How can a small helical protein grip a surface that mixes hydrophobic side chains, charged groups and exposed backbone? That is the problem posed by the strands and loops of this target, a DUF5675 family protein from Gammaproteobacteria. Covering nonpolar surface generally helps binding, but any polar group buried along the way needs a partner to replace its water.

Target sequence: MGSNLKLVTKSIRGIGTFGELFDGNERVCVTVERDWDNNKKEISCIPAGNYQVRRHTSPSKGDCFSLSNPNGGVTVSGPSLRDNCLIHVANYPHEVIGCIGVGSVFMDSKWGVSNSRKTLDMLKEKYPKGFELEIVRL

Starting minibinder, 86 residues: NLEEKILKELRKSPLDNFEDYKKAKKKYYKEYVKIVKKLFDPETREEYYQNFEELFIRLSQKVFLGELREESERVVGRRRRRRRRR

Predicted structure:
């Protein structure tokens, strides 16, 4: 079957949501998102739950991944509660708008992640067709 | 010793509560200023006042990211041999 990954996060209200992505017991990378804001489009991180993650080409973000969970109101394109929720290159919370940025490590003395481009490239190489994802909000 | 006090308070007051974060930051900035005034002359103090923001972020990260690591390992069931029984 395909890979089943788990993203475990904690939020800092007013700053962002920070997480660790696992494939089994392997910590694959770290992540950054916006904080929870009542699932508001283009503001909030998306709800906890189970998602399909697939390769995607975005006009603005290029070659990346999209997330969907239609039963939870998250689809690749609308109409739905949330759409256009991506995993893409971003180092800081303000660089993602309802999306997930990836990085190799958390920055020192800044609220962000490092090496986002390299990390996204690694994910595309390791999971060329995508993966299944459980998002756990702590 | 100020760093230990800040760490102890941050561990009691989770960062997911922004009001408590702001209160702690203001409280310990006042303590930091008192210490700097006792130890350094006016021309040296300015450098130390500017360093407080970075210090407070670094200590906050130590607590928050440490908790993230511990809890994430718990969620994924980090067990040695026994995790594969089936």

Every structure here is a model, and every effect on binding is estimated from the modelled interface rather than measured. Each design mutates the best one so far, called the parent.

## Design 1

What does L68Y+R69Y, in the binder's third helix, do to predicted affinity?

Result: Predicted affinity rises, and this design becomes the parent. Leu68 lies across the target's strands. Tyr68 still covers target Thr9, Lys10 and Gly19, and adds hydrogen bonds to the target's Val8 backbone and Glu20 backbone and side chain. Tyr69 gives up arginine's salt bridge to target Glu20, but also removes a like charge near target Arg27. Tyr68 is the likelier source of the gain, though the mutations are not tested apart.

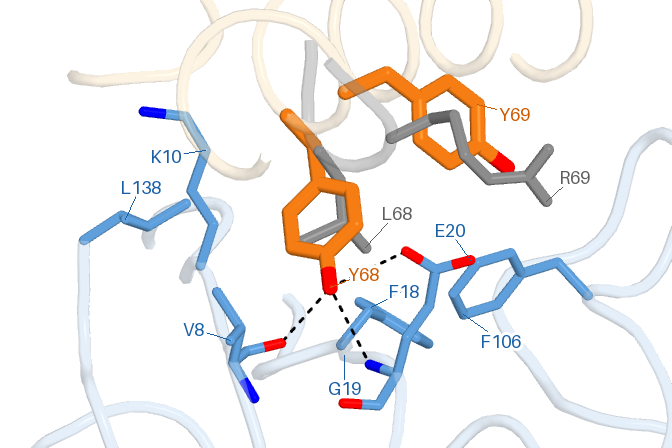
L68Y+R69Y near target Val8, Lys10, Glu20 and Phe106, with old side chains gray, new ones orange and target residues blue. The close-ups each come from a single predicted structure, whose polar contacts are dashed; the description keeps to bonds found in a majority of the models.

## Design 2

How does L15E+F64Y fare, changing a binder loop and helix 3?

Result: It is computed to be highly unfavorable. Glu15 loses leucine's contact with target Ile12 and the backbone hydrogen bond to target Arg13. Phe64 nestles among target Lys10, Ser11, Ile12, Phe18 and Trp111, of which Tyr64 keeps only Ile12. Both sites may tolerate added polarity poorly.

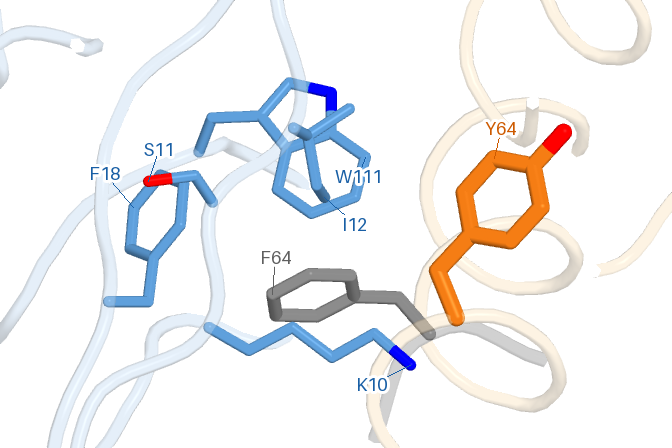
F64Y beside target Lys10, Ile12, Phe18 and Trp111.

## Design 3

What follows from L15V+I57T, which shortens side chains in that loop and helix 3?

Result: Predicted affinity falls. Val15 only grazes target Ile12 and loses the backbone bond to target Arg13, although binder Phe18 forms one instead. Thr57 keeps isoleucine's contacts with target Ser109 and Trp111, but not Lys110. Looser packing at either position could be responsible.

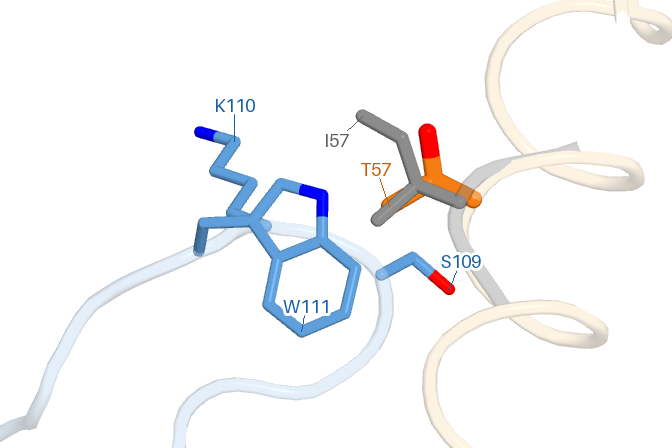
I57T with target Ser109, Lys110 and Trp111.

## Design 4

Does I57Y+L65M, both in helix 3, help or hinder?

Result: The pair is predicted to diminish binding. Met65 rests on target Phe106 as leucine does. Tyr57 gains hydrogen bonds to the backbone of target Met107 and Lys110, and binder Tyr21 gains one to target Trp111. However, binder Gln61 loses its bonds to target Met107 and Ser109, and binder Ser60 leaves Trp111. The tyrosine may be competing with its neighbors for the same loop.

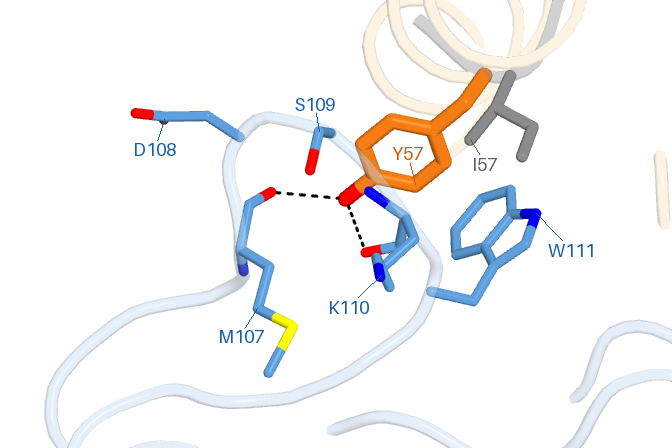
I57Y along the target loop from Met107 to Trp111.

## Design 5

E67Q+E71D neutralizes one helix 3 acid and shortens another. What is the effect?

Result: The design underperforms the parent in silico. Position 67 stays at the fringe of target Lys10, and Asp71 retains glutamate's salt bridge to that lysine and its contact with target Leu138. These nearly unchanged contacts do not explain the decline.

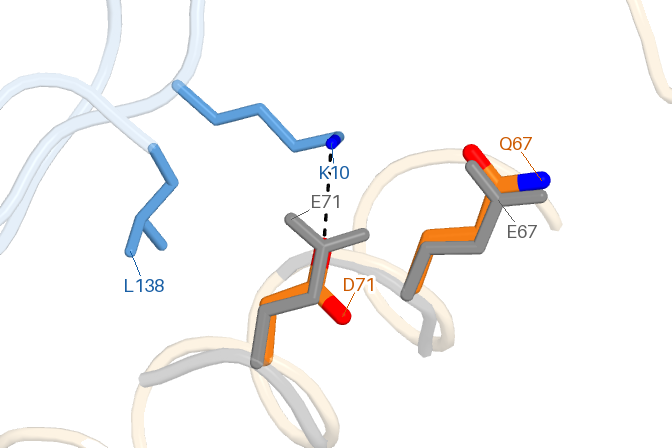
E67Q+E71D near target Lys10 and Leu138.

## Design 6

What happens with Y21G+E71D, in helices 2 and 3?

Result: Predicted affinity falls sharply, and the binder cannot be placed reliably. In the parent, Tyr21 leans on target Ile15. Glycine removes that ring and tends to destabilize helices. Since E71D also appears in the milder loss of Design 5, suspicion falls mainly on Y21G.

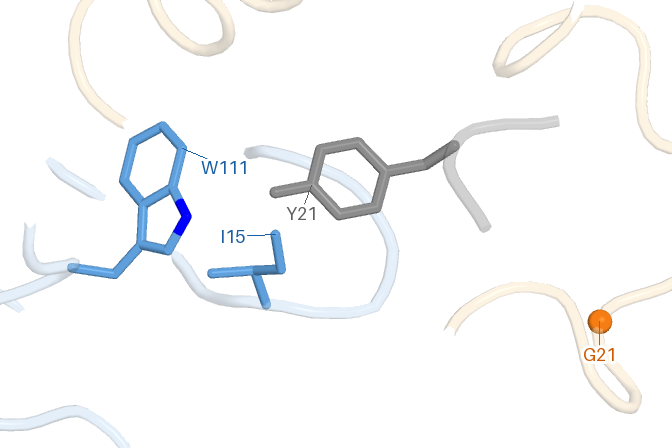
Y21G, laid onto the parent's pose, with target Ile15 and Trp111.

## Design 7

How does L15V+F18L, in the loop and helix 2, compare with the parent?

Result: It is computed to be unfavorable. Val15 again scarcely reaches target Ile12 and lacks the backbone bond to target Arg13. Binder Phe18 covers target Arg13 and Gly14, whereas Leu18 meets only Gly14. Hydrophobic character alone is apparently not enough here, and reach may matter too.

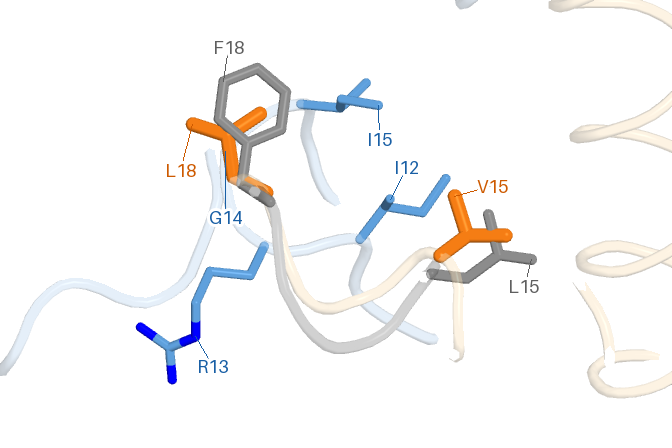
L15V+F18L with target Ile12, Arg13, Gly14 and Ile15.

## Design 8

I57T+V76T puts two threonines in helix 3. What changes?

Result: Predicted affinity holds about level, and the parent stays. Thr57 this time keeps all of isoleucine's partners, target Ser109, Lys110 and Trp111. Thr76 loosens valine's contact with target Phe22, perhaps offset by new packing elsewhere along the helix. This tolerance suggests that L15V is the costlier mutation in Design 3.

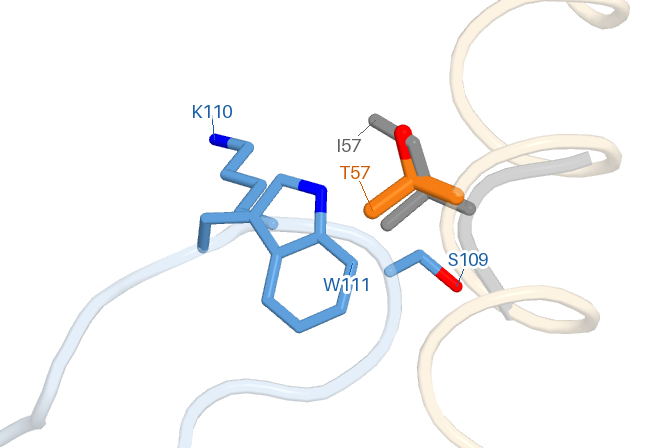
I57T beside target Ser109, Lys110 and Trp111.

## Design 9

What comes of F18T+F64S, which trades rings in helices 2 and 3 for small polar groups?

Result: The design underperforms badly in silico, and no dependable binding geometry emerges. The parent's rings cover target Arg13 and Gly14 and the patch around target Ile12 and Trp111. Threonine and serine probably cannot fill those spaces, though their shares of the loss are unknown.

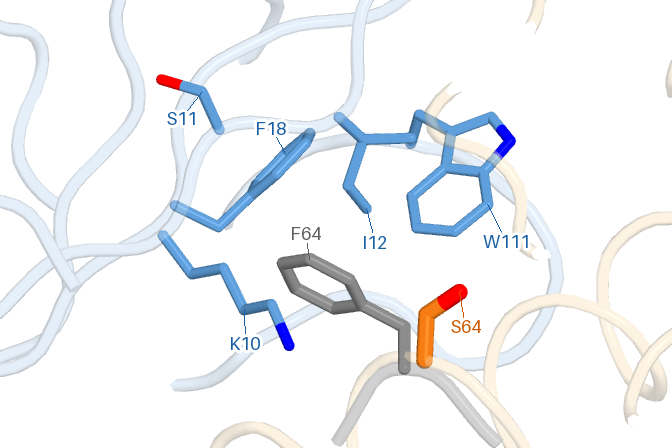
F64S with target Lys10, Ile12, Phe18 and Trp111.

## Design 10

L15Y+V76A enlarges a loop residue and trims one late in helix 3. Which way does the prediction move?

Result: Predicted affinity falls steeply. Tyr15 preserves leucine's contact with target Ile12 and the backbone bond to target Arg13. Ala76 loses target Phe22 and merely brushes target Lys6. That may contribute, but Design 8 weakens the Phe22 contact without a net penalty, so the contacts leave the size of this drop unexplained.

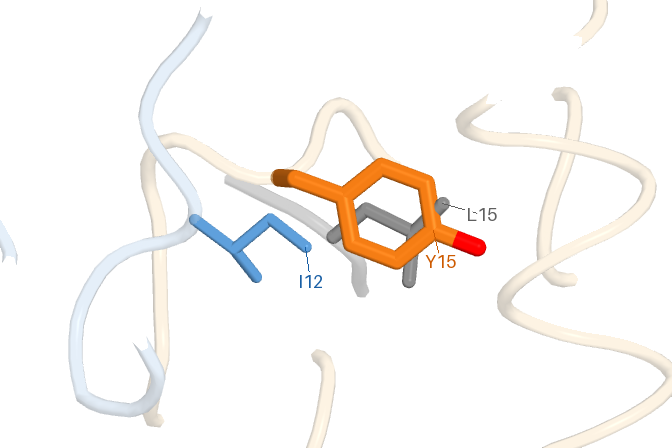
L15Y next to target Ile12.

## Design 11

What if R58L+Q61V makes helix 3 more hydrophobic?

Result: The mutations are predicted to diminish binding greatly. Leu58 settles against target Ser109, which arginine only skims. Val61 still touches target Trp111, but cannot make glutamine's hydrogen bonds to the backbone of target Met107, Ser109 and Lys110. Binder Phe18 and Tyr21 also lose their packing. Leaving that backbone without a polar partner is a plausible cost.

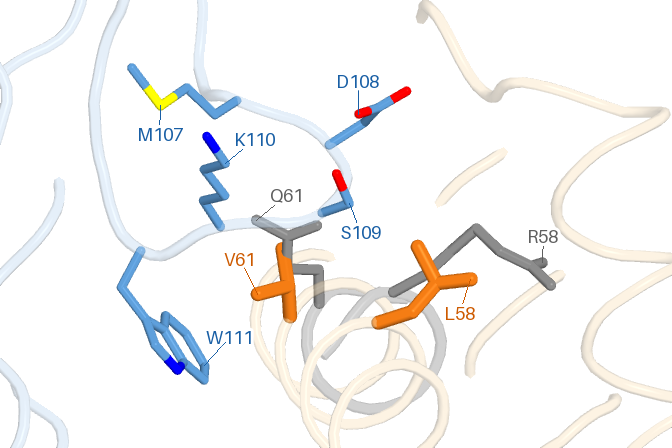
R58L+Q61V along target Met107 through Trp111.

## Design 12

How does helix 3 respond to F64W+Y69G?

Result: The combination is computed to be strongly unfavorable. Like Tyr64 earlier, Trp64 retains only target Ile12 from phenylalanine's partners, suggesting a site that accommodates larger rings poorly. Tyr69 has little target contact to lose, but glycine there could weaken the helix.

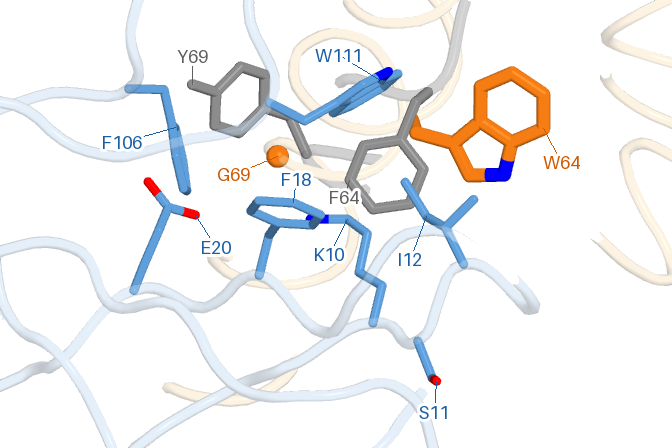
F64W+Y69G near target Ile12, Phe18, Glu20, Phe106 and Trp111.

## Design 13

What is expected from S72G+V76L, toward the end of helix 3?

Result: Predicted affinity falls a long way. Gly72 loses serine's light contacts, and Leu76 only grazes target Phe22, where valine sits firmly. The binder shifts, and its Phe64 parts from target Phe18 and Trp111. Either a more flexible helix or the added bulk might cause this movement.

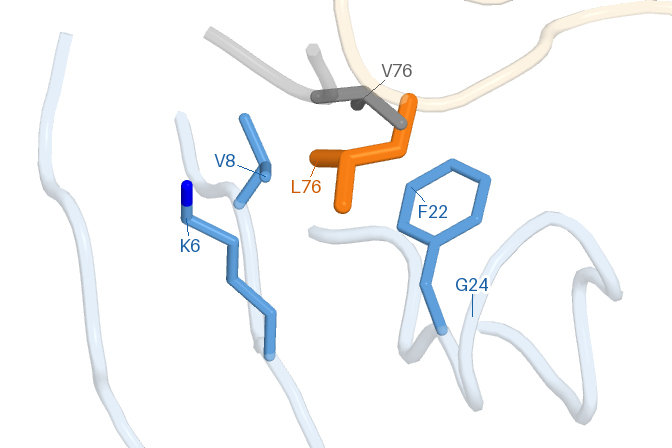
V76L with target Lys6, Val8, Phe22 and Gly24.

## Design 14

D16K+S60A reverses a loop charge and removes a hydroxyl from helix 3. How does it fare?

Result: It outperforms the parent in silico and takes its place. Lys16, like aspartate, hardly meets target Arg13, and Ala60 sits against target Trp111 as serine does. Alanine may better suit both the helix and the indole ring. Binder Tyr21 gains a hydrogen bond to Trp111, though Design 4 shows that this bond does not guarantee improvement. Neither mutation can be credited alone.

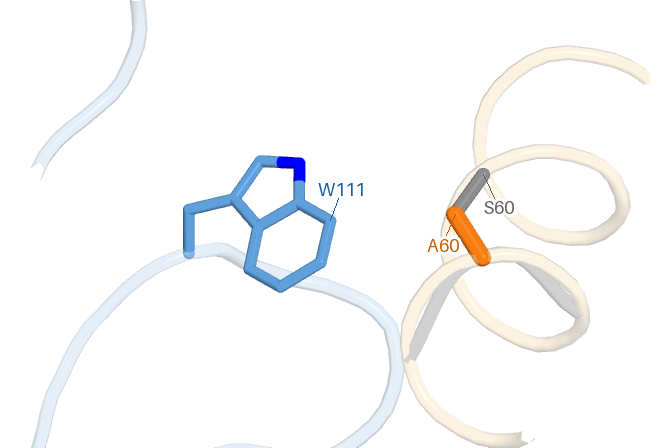
S60A beside target Trp111.

## Design 15

Does N17T+R79K, in two binder loops, shift the prediction?

Result: The pair is predicted to diminish binding severely. Thr17 packs closer to target Arg13 than asparagine does, while Lys79 loses arginine's faint contact with target Glu20. Backbone bonding to Arg13 moves from binder Leu15 to Lys16 and Phe18, and binder Tyr21 loses its bond to target Trp111. This rearrangement may matter, but does not clearly account for so large a loss.

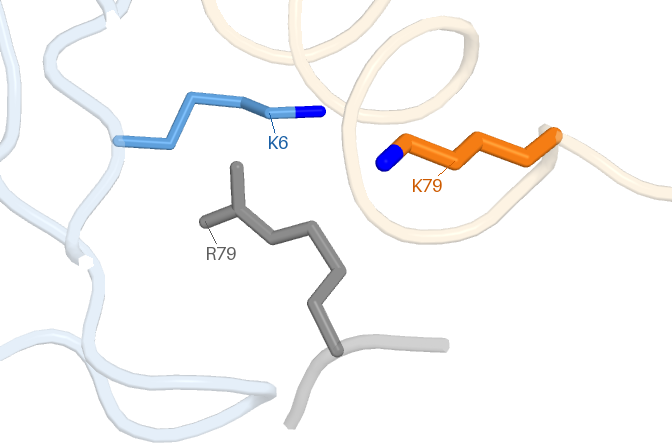
R79K near target Lys6, with the parent laid onto the new pose.

## Design 16

What does Q61M+R78I do, in helix 3 and the loop after it?

Result: Predicted affinity falls. Ile78 reaches target Phe22, where arginine has no stable contact. Met61 lies against target Lys110 and Trp111 but forfeits glutamine's bonds to the target backbone, and binder Leu15 and Tyr21 also lose their hydrogen bonds. As in Design 11, nonpolar packing seems a poor substitute for the amide.

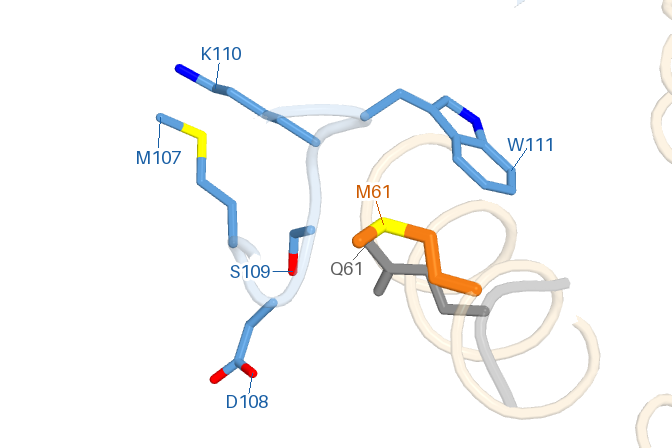
Q61M with target Met107, Asp108, Ser109, Lys110 and Trp111.

## What the predictions favor

Design 14 is the best overall. It carries D16K+S60A+L68Y+R69Y, has a confidently modelled interface, and far outperforms the start in silico.

Final sequence: NLEEKILKELRKSPLKNFEDYKKAKKKYYKEYVKIVKKLFDPETREEYYQNFEELFIRLAQKVFLGEYYEESERVVGRRRRRRRRR

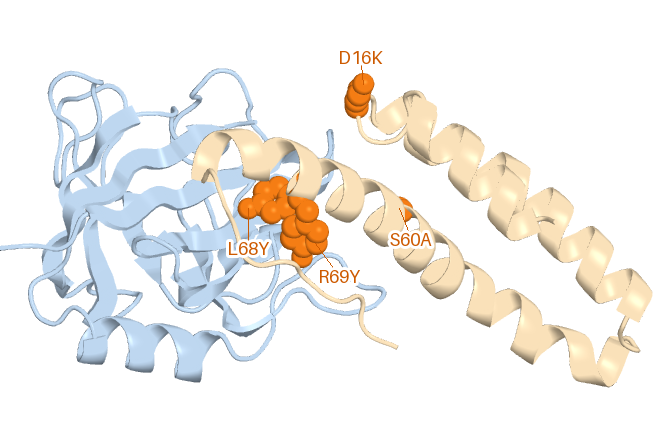
The final complex, with the target pale blue, the binder pale orange and side chains that differ from the start as orange spheres.

The predictions favor a helix that combines close packing with hydrogen bonds to the target's backbone, although paired mutations make each assignment an inference. Binder Gln61 supplies an amide to the target loop from Met107 to Lys110, and binder Tyr68 brings a ring and hydroxyl to target Val8 and Glu20. Between them, phenylalanine fits best of the residues tried at position 64. Binder Ile57 and a small Ala60 meet target Trp111, while binder Glu71 pairs with target Lys10 and a compact Val76 meets target Phe22.

Outside that helix, the models prefer leucine at binder position 15 and aromatic rings at 18 and 21, covering target Ile12 through Ile15. They disfavor designs that shrink those side chains, resize Phe64, make position 61 nonpolar, crowd it with tyrosine at 57, or put glycine into the contacting helices.